The starting design was a nanobody (VHH) modelled against a bacterial DUF5348 domain-containing protein, where it lay across several strands and their adjoining loops. All structures and binding outcomes described here were computed predictions, and none was measured in an experiment.

Target sequence: MKRQGTMVTDEDSGRMDIRFGLLDYYGGLHCGECLDVLIDGEWVPTRIEMRDGWFLVGIQTDQLAGLIVRI

Starting binder sequence: QWQLVESGGGLVQAGGSLRLSCTASGRSFSTYDLGWYRQTAGNEREWVAYIDRLGFTGYADSVKGRFTISRDNAKNTVYLQMNSLKPEDTAVYYCAAVDERTPAPDSLESSLSWGQGTPVTVSS

Modelled complex:
């Protein structure tokens, strides 16, 4: 069962992460990890990658932090 | 030194509402992520909701859609609005504050200040 959380930045590692609770994190996203992102009320499958910054393949957004995701 | 004080608990009938408050003294909430936990006798504390310093929120599945967390940094206070209460929500409710830079502490006691809690009883 996939867990829903909010995408956050981890400033110490420079990675994106997913927050599930006050003290509960995925533990840092790595290139190639697949997840769903909530766009306009619908879950869209995607993959996180790193080039000139972190991005979600096929998703156009100004920033990743704050996106609702499930993994 | 920093202290957290929860208030607003009480006895309420199922379907009712309560608003819990937690006020801090000694330090500002503005740079902290905040949350609510609850605990029934003989069990571990269960996470209920969080609100980070940027205003993003998250909720446990059991309360999603019924509870709303909010913060008022000017009053150094975090709130939990609890609607459509069920007997299963009966617990002692605790607020917690954690520095965002230490997101995975070894234990709740080592990373957080806890108040005495505010008891909530929901009668059927």
């Amino acid at each position: 069962m996939k867990r829903q959380g909010t995408m956050v930045t981890d400033e110490d590692s420079g990675r994106m992460d997913i927050r599930f609770g006050l003290l509960d994190y995925y533990g840092g996203l790595h290139c190639g990890e697949c997840l769903d992102v909530l766009i306009d009320g619908e879950w869209v499958p995607t993959r996180i990658e790193m080039r000139d910054g972190w991005f979600l393949v096929g998703i156009q957004t100004d920033q990743l932090a704050g996106l609702i995701v499930r993994i | 030194q920093w202290q957290l004080v929860e208030s607003g608990g009480g006895l309420v009938q199922a379907g009712g509402s309560l608003r819990l408050s937690c006020t801090a003294s000694g330090r500002s909430f503005s740079t902290y992520d905040l949350g609510w936990y609850r605990q029934t006798a003989g069990n571990e504390r269960e996470w209920v909701a969080y609100i980070d310093r940027l205003g993003f929120t998250g909720y446990a599945d059991s309360v999603k859609g019924r509870f709303t967390i909010s913060r008022d940094n000017a009053k150094n206070t975090v709130y939990l609005q609890m609607n459509s209460l069920k007997p299963e929500d009966t617990a002692v409710y605790y607020c917690a504050a954690v520095d965002e830079r230490t997101p995975a502490p070894d234990s709740l006691e080592s990373s957080l200040s806890w108040g005495q809690g505010t008891p909530v009883t929901v009668s059927s």

Residues are numbered sequentially along each chain, not by an antibody scheme. The binder gathered around the target's stretch from Arg19 to Leu23. Asp33 of CDR1 formed a salt bridge with target Arg19, and Tyr50 of CDR2 lay against target Arg19, Gly21 and Leu22. From the framework, Trp47 covered target Phe20 and Gly21, Tyr37 met target Leu22, and Lys64 hydrogen-bonded to target Gln4. In CDR3, Val98, Leu108 and Leu112 clustered at target Leu23, while Pro103 rested on target Tyr25. Phe56 of CDR2 reached target Ala65 and Gly66.

Each variant was made from, and compared with, the best binder so far, called the working design.

## Design 1: position 50

Arginine in place of Tyr50 was expected to weaken binding. The tyrosine had covered target Arg19, Gly21 and Leu22, whereas the variant could not be placed reliably. Losing a flat ring and bringing a positive charge beside target Arg19 were both plausible costs.

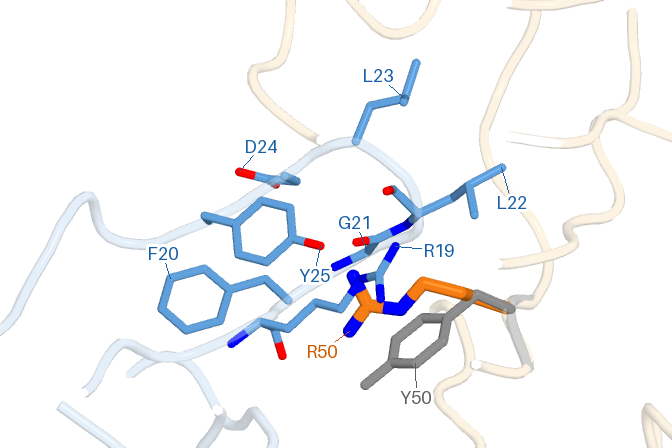
Arginine (orange) in place of Tyr50 (gray), overlaid on the earlier pose, with target Arg19 to Tyr25 in blue. Dashes in these pictures mark polar contacts in a single prediction; a bond that most other predictions lack is treated as absent in the text.

## Design 2: position 56

With tyrosine in place of Phe56, the binder was predicted to hold the target much as before. The new ring kept the contact with target Gly66 and gained a hydrogen bond to Gln63, but no longer rested on Ala65. Gain and loss may have cancelled, and Phe56 stayed.

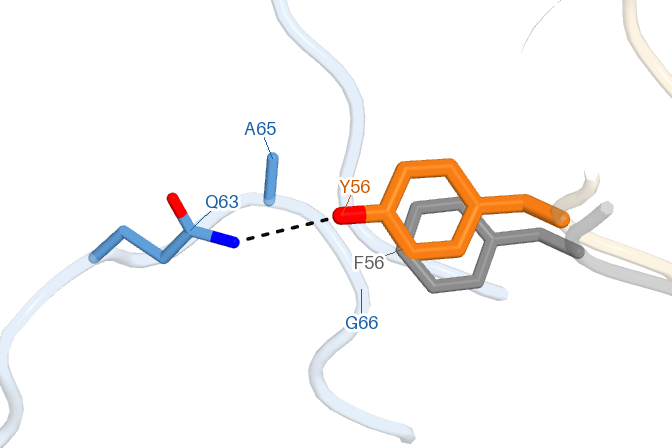
Tyrosine in place of Phe56, near target Gln63, Ala65 and Gly66.

## Design 3: positions 34 and 103

Next came phenylalanine in place of Leu34 and glycine in place of Pro103. Predicted affinity was lowered. Leu34 in CDR1 had only grazed target Leu22, while Pro103 had lain on target Tyr25, and the variant had no dependable pose. Glycine removes a ring and loosens a loop, but this pair could not assign the loss to either mutation.

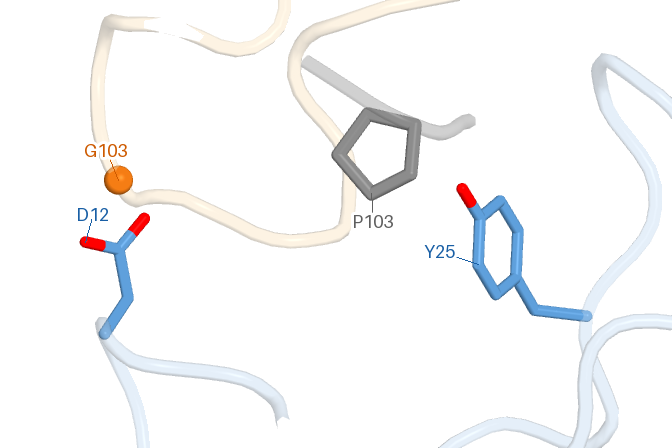
Glycine in place of Pro103, overlaid on the earlier pose, near target Asp12 and Tyr25.

## Design 4: position 50

With tryptophan in place of Tyr50, the modelled complex formed far more readily. The indole retained the contacts with target Arg19, Gly21 and Leu22 and also reached Thr6. Glycine has no side chain, so target Gly21 probably offered a flat patch that a broader ring covered more fully. This became the working design.

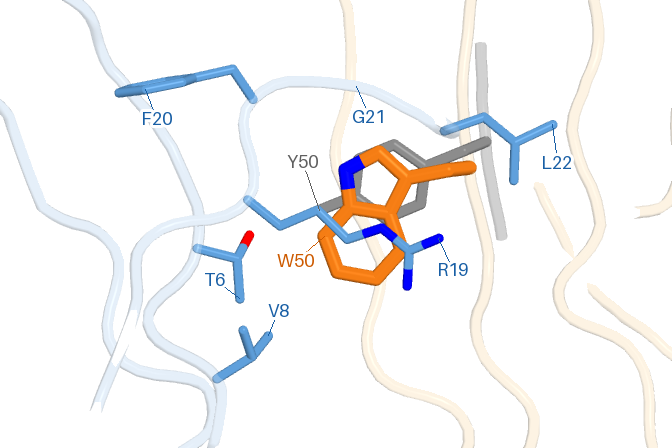
Tryptophan in place of Tyr50, with target Thr6, Arg19, Gly21 and Leu22.

## Design 5: positions 56 and 105

Leucine in place of Phe56, together with arginine in place of Pro105, was expected to improve binding. Leucine met target Ala65 and Gly66 just as phenylalanine had, and position 105 in CDR3 made no lasting contact before or after. The contacts did not explain the gain, and neither mutation could be credited alone. Both were carried forward.

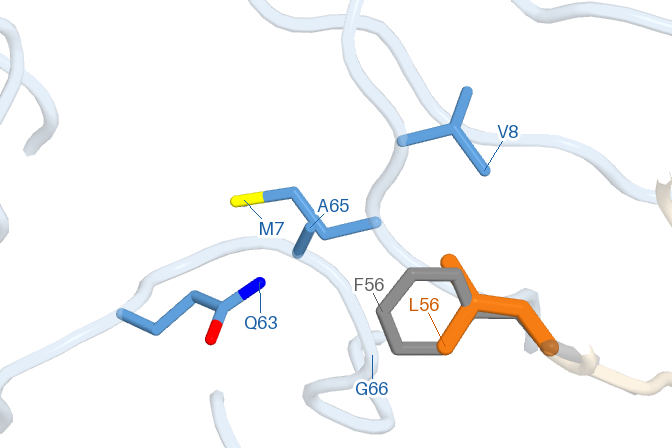
Leucine in place of Phe56, near target Ala65 and Gly66.

## Design 6: position 50

With serine in place of Trp50, the binder was predicted to bind far less avidly. No convincing arrangement of the complex emerged. A small polar side chain presumably could not replace an indole that had spanned target Thr6, Arg19, Gly21 and Leu22.

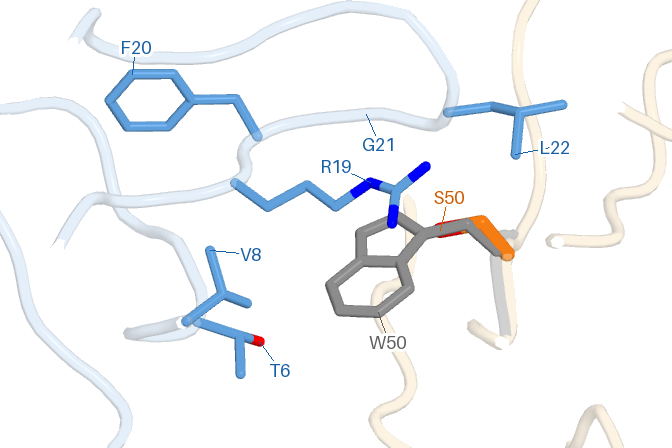
Serine in place of Trp50, overlaid on the earlier pose, with target Thr6 and Arg19 to Leu22.

## Design 7: position 50

Here tyrosine returned in place of Trp50. Computed affinity fell sharply. The smaller ring still met target Arg19, Gly21 and Leu22 but missed Thr6. Binder Thr57 also lost its backbone hydrogen bond to that threonine, Leu56 left target Ala65, and Leu112 left target Leu22. A new contact between binder Leu108 and target Tyr25 apparently did not compensate, and the spread of losses suggested that tryptophan helped seat other residues.

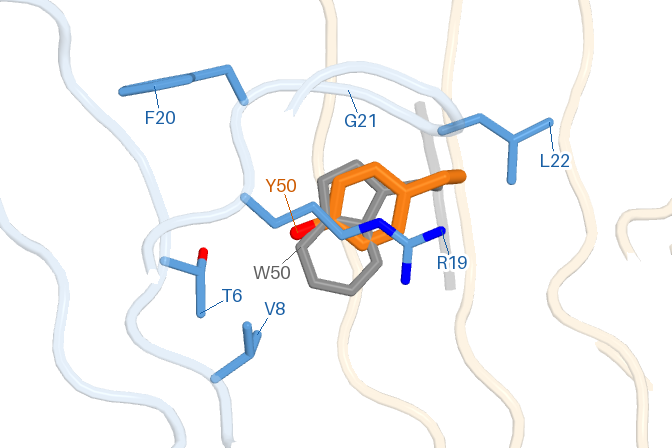
Tyrosine in place of Trp50, with target Thr6, Arg19, Gly21 and Leu22.

## Design 8: position 52

With lysine in place of Asp52, the modelled complex formed far less readily. This CDR2 aspartate had only brushed target Arg19, yet the variant found no reliable pose. A long, positive side chain probably repelled the arginine, since charges act even without close packing.

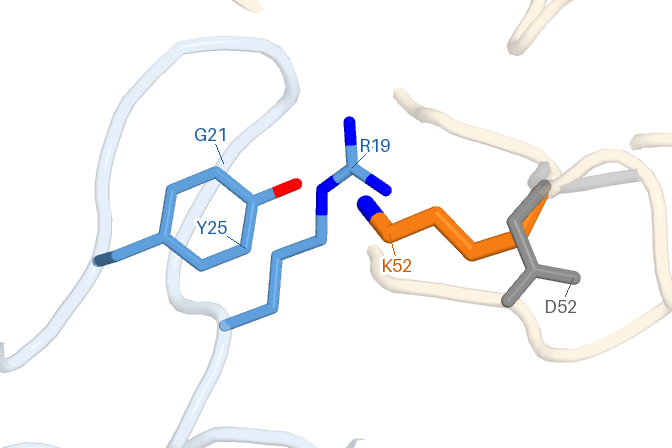
Lysine in place of Asp52, overlaid on the earlier pose, near target Arg19, Gly21 and Tyr25.

## Design 9: position 34

Phenylalanine in place of Leu34, now alone, was expected to improve binding. Both side chains merely grazed target Leu22, so the effect was probably indirect, perhaps a shift in the loops. Binder Arg53 gained a salt bridge with target Glu11, while Asp33 stopped packing against target Arg19 but kept their salt bridge. The mutation joined the working design. It also cast suspicion on the glycine in design 3, although that background differed.

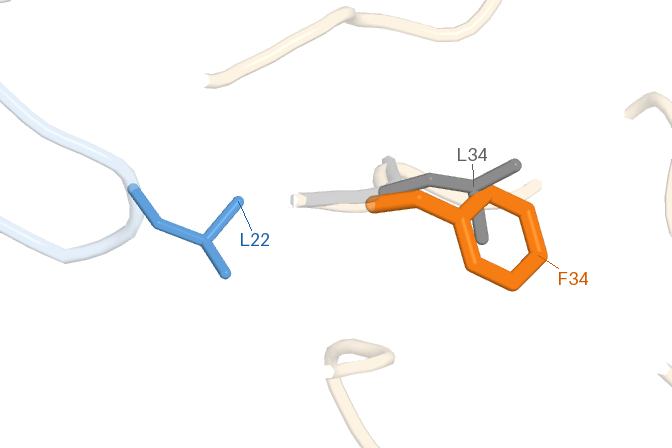
Phenylalanine in place of Leu34, near target Leu22.

## Design 10: position 53

With tyrosine in place of Arg53, the binder was predicted to bind about as avidly as before. The salt bridge from CDR2 to target Glu11 gave way to a glancing contact. That bridge therefore seemed dispensable, as charge pairs competing with water often are. Arg53 was retained.

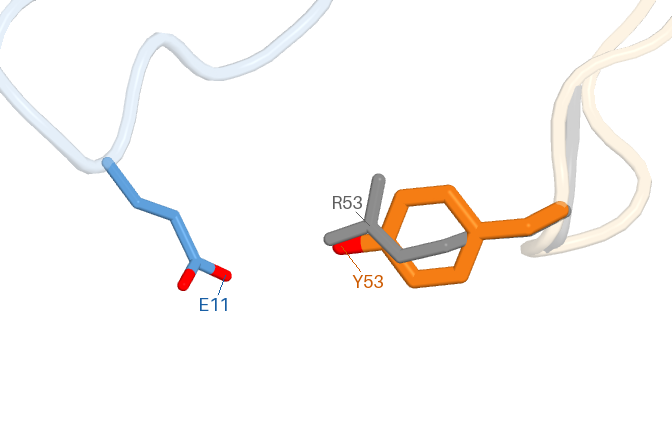
Tyrosine in place of Arg53, near target Glu11.

## Design 11: position 50

This design put methionine in place of Trp50. Predicted affinity was greatly lowered, and the binder could not be positioned with confidence. Methionine is hydrophobic but narrow and flexible, which suggested that the surface around target Gly21 needed a broad, rigid partner.

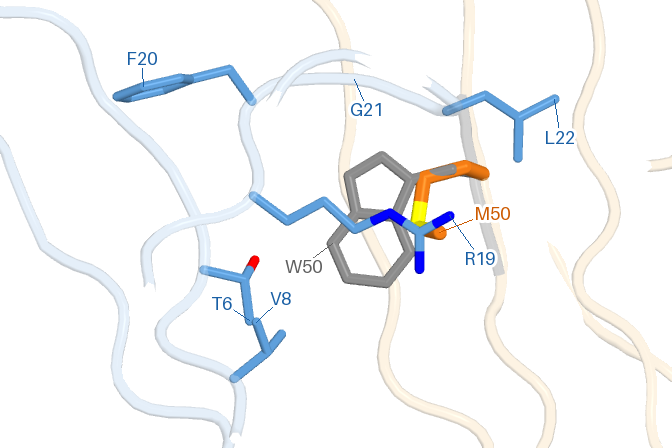
Methionine in place of Trp50, overlaid on the earlier pose, with target Thr6 and Arg19 to Leu22.

## Design 12: positions 50 and 58

With tyrosine in place of Trp50 and alanine in place of Gly58, the modelled complex formed far less readily. Trp50 had pressed against target Thr6, and Gly58 of CDR2 had skimmed it, but the variant had no trustworthy pose. Tyrosine alone had already been costly, so the part played by the added methyl group was unknown.

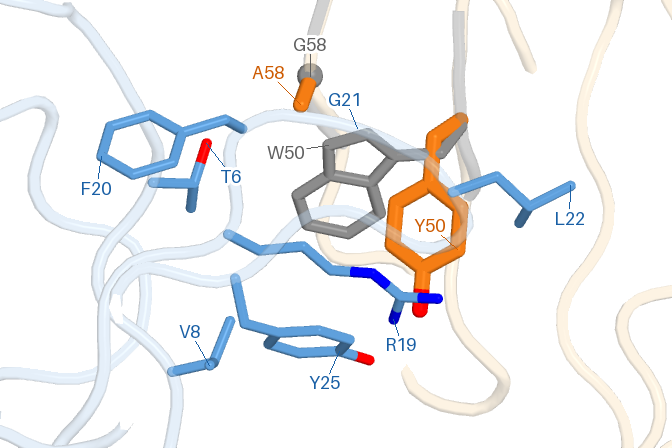
Tyrosine in place of Trp50 and alanine in place of Gly58, overlaid on the earlier pose, near target Thr6 and Arg19.

## Design 13: position 50

Tyrosine in place of Trp50, with Gly58 left intact, was expected to weaken binding greatly. Again the ring fell short of target Thr6, and binder Leu56 lost target Ala65. The preference for tryptophan thus persisted with Phe34 in the binder.

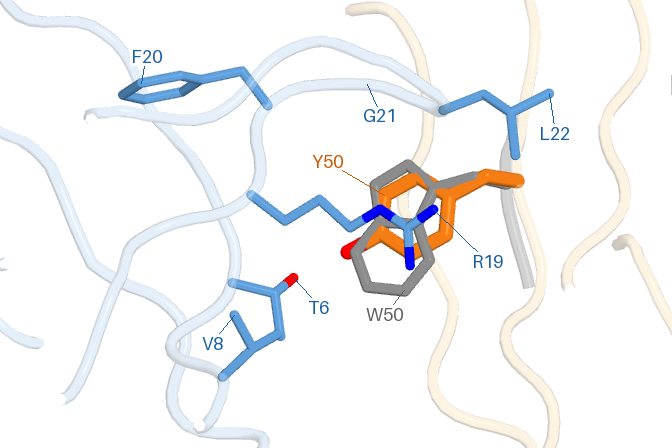
Tyrosine in place of Trp50, with target Thr6 and Arg19 to Leu22.

## Design 14: position 56

With isoleucine in place of Leu56, the binder was predicted to bind less avidly. Isoleucine kept target Ala65 but lost Gly66, which phenylalanine, tyrosine and leucine had all reached. Its branch next to the backbone may have fitted this spot poorly.

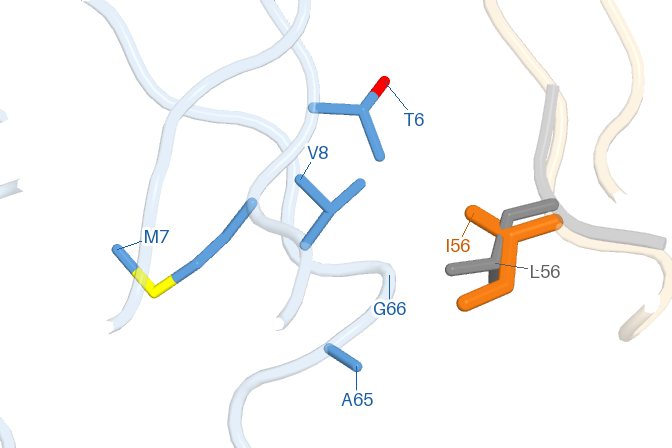
Isoleucine in place of Leu56, near target Ala65 and Gly66.

## Design 15: position 52

Next was glutamine in place of Asp52. Computed affinity was lowered. Both residues made only slight contact with target Arg19, so packing offered no explanation. Charge fitted the series better, since a neutral residue cost something and positive lysine had cost much more.

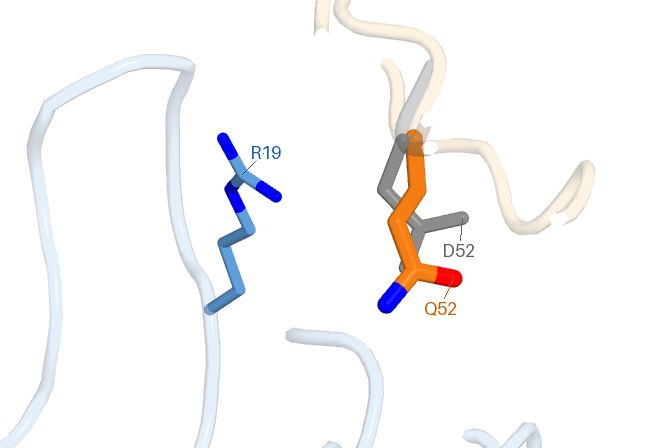
Glutamine in place of Asp52, near target Arg19.

## Design 16: position 35

With tyrosine in place of Gly35, the modelled complex formed far less readily. This CDR1 glycine had lightly touched target Leu22, and the variant had no well-defined pose. The ring probably took up space needed by that leucine or by neighbouring binder side chains.

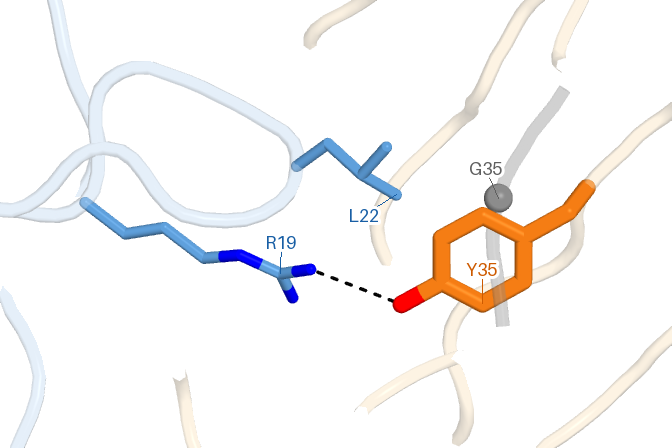
Tyrosine in place of Gly35, overlaid on the earlier pose, near target Arg19 and Leu22.

## Design 17: position 110

Tryptophan in place of Ser110 was expected to leave binding much as it was. The CDR3 serine had scarcely reached target Leu23, whereas the indole lay against it. The extra contact may have added little because binder Val98 and Leu112 already covered that leucine. Ser110 stayed.

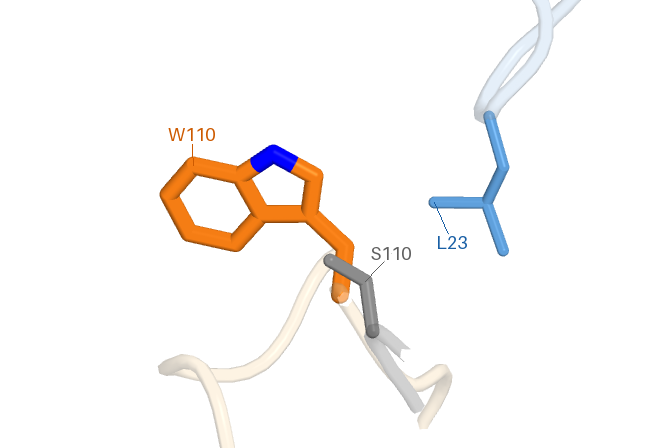
Tryptophan in place of Ser110, near target Leu23.

## Design 18: positions 50 and 106

With tyrosine in place of Trp50 and serine in place of Asp106, the binder was predicted to bind far less avidly. Position 50 lost target Thr6, and binder Arg53 lost its bridge to target Glu11. Position 106 in CDR3 had no stable contact either way. Nearby, binder Ala104 gained target Tyr25, and Ser107 hydrogen-bonded to the backbone of target Leu23, but the result still resembled that of tyrosine alone.

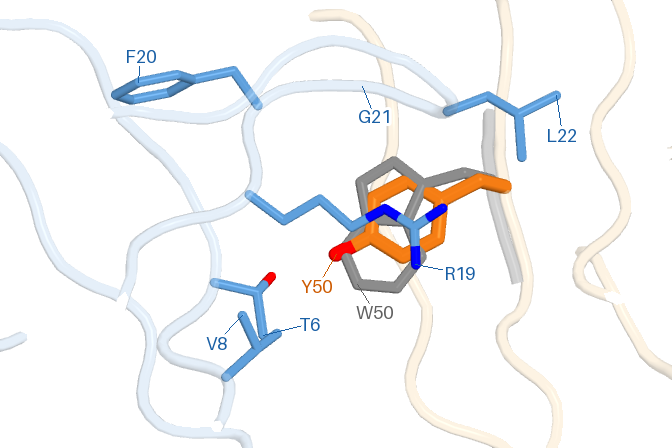
Tyrosine in place of Trp50, near target Thr6, Arg19, Gly21 and Leu22.

## Design 19: position 58

This design put arginine in place of Gly58. Predicted affinity dropped steeply. Glycine had just touched target Thr6, and the variant could not be placed reliably. A long side chain probably obstructed the close approach of CDR2 to that strand, where binder Thr57 made its backbone hydrogen bond.

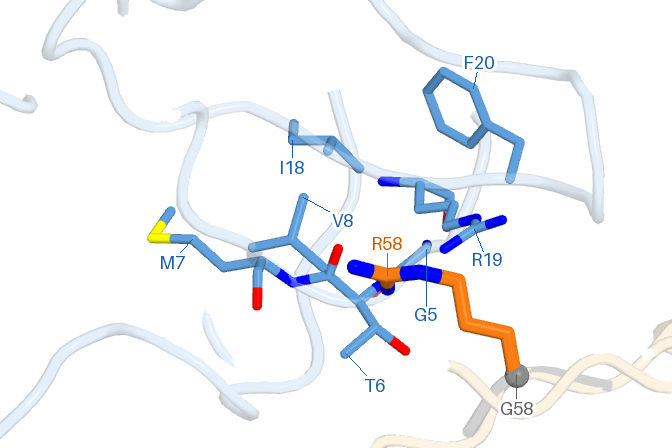
Arginine in place of Gly58, overlaid on the earlier pose, near target Thr6, Arg19 and Phe20.

## The best design and what the target favored

The best of the series was design 9, predicted to bind far better than the start, with a confidently modelled interface. It carried phenylalanine in place of Leu34, tryptophan in place of Tyr50, leucine in place of Phe56 and arginine in place of Pro105.

Its sequence: QWQLVESGGGLVQAGGSLRLSCTASGRSFSTYDFGWYRQTAGNEREWVAWIDRLGLTGYADSVKGRFTISRDNAKNTVYLQMNSLKPEDTAVYYCAAVDERTPARDSLESSLSWGQGTPVTVSS

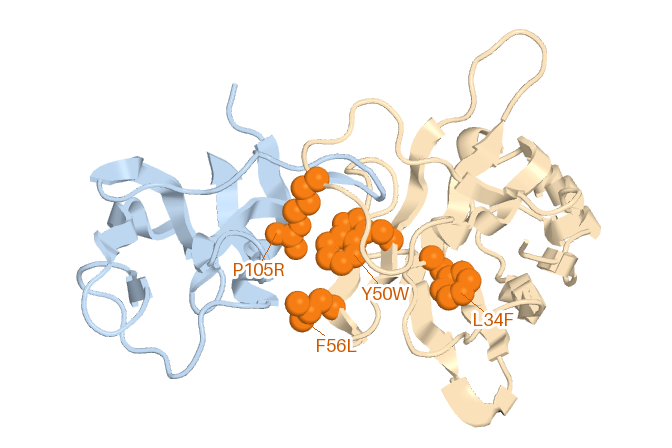
The whole complex, with the target pale blue, the binder pale orange and side chains that differ from the start as orange spheres.

Above all, the predictions favored tryptophan at binder position 50, spanning target Thr6, Arg19, Gly21 and Leu22. Around it, binder Tyr37, Trp47, Val98 and Leu112 supplied hydrophobic cover for target Phe20 to Leu23, although these were never varied. Negative charge suited the neighbourhood of target Arg19, with binder Asp33 bridging to it and Asp52 close by. Phenylalanine was favored at binder position 34, and leucine over isoleucine at 56. In the final model, binder Arg105 formed salt bridges with target Asp10 and Asp17, but these were not steady when it was introduced, and its own contribution was never isolated.

The predictions disfavored smaller or more flexible residues at binder position 50, loss or reversal of the charge at 52, and bulky side chains in place of Gly35 or Gly58. They were largely indifferent to the salt bridge with target Glu11 and to extra packing on target Leu23.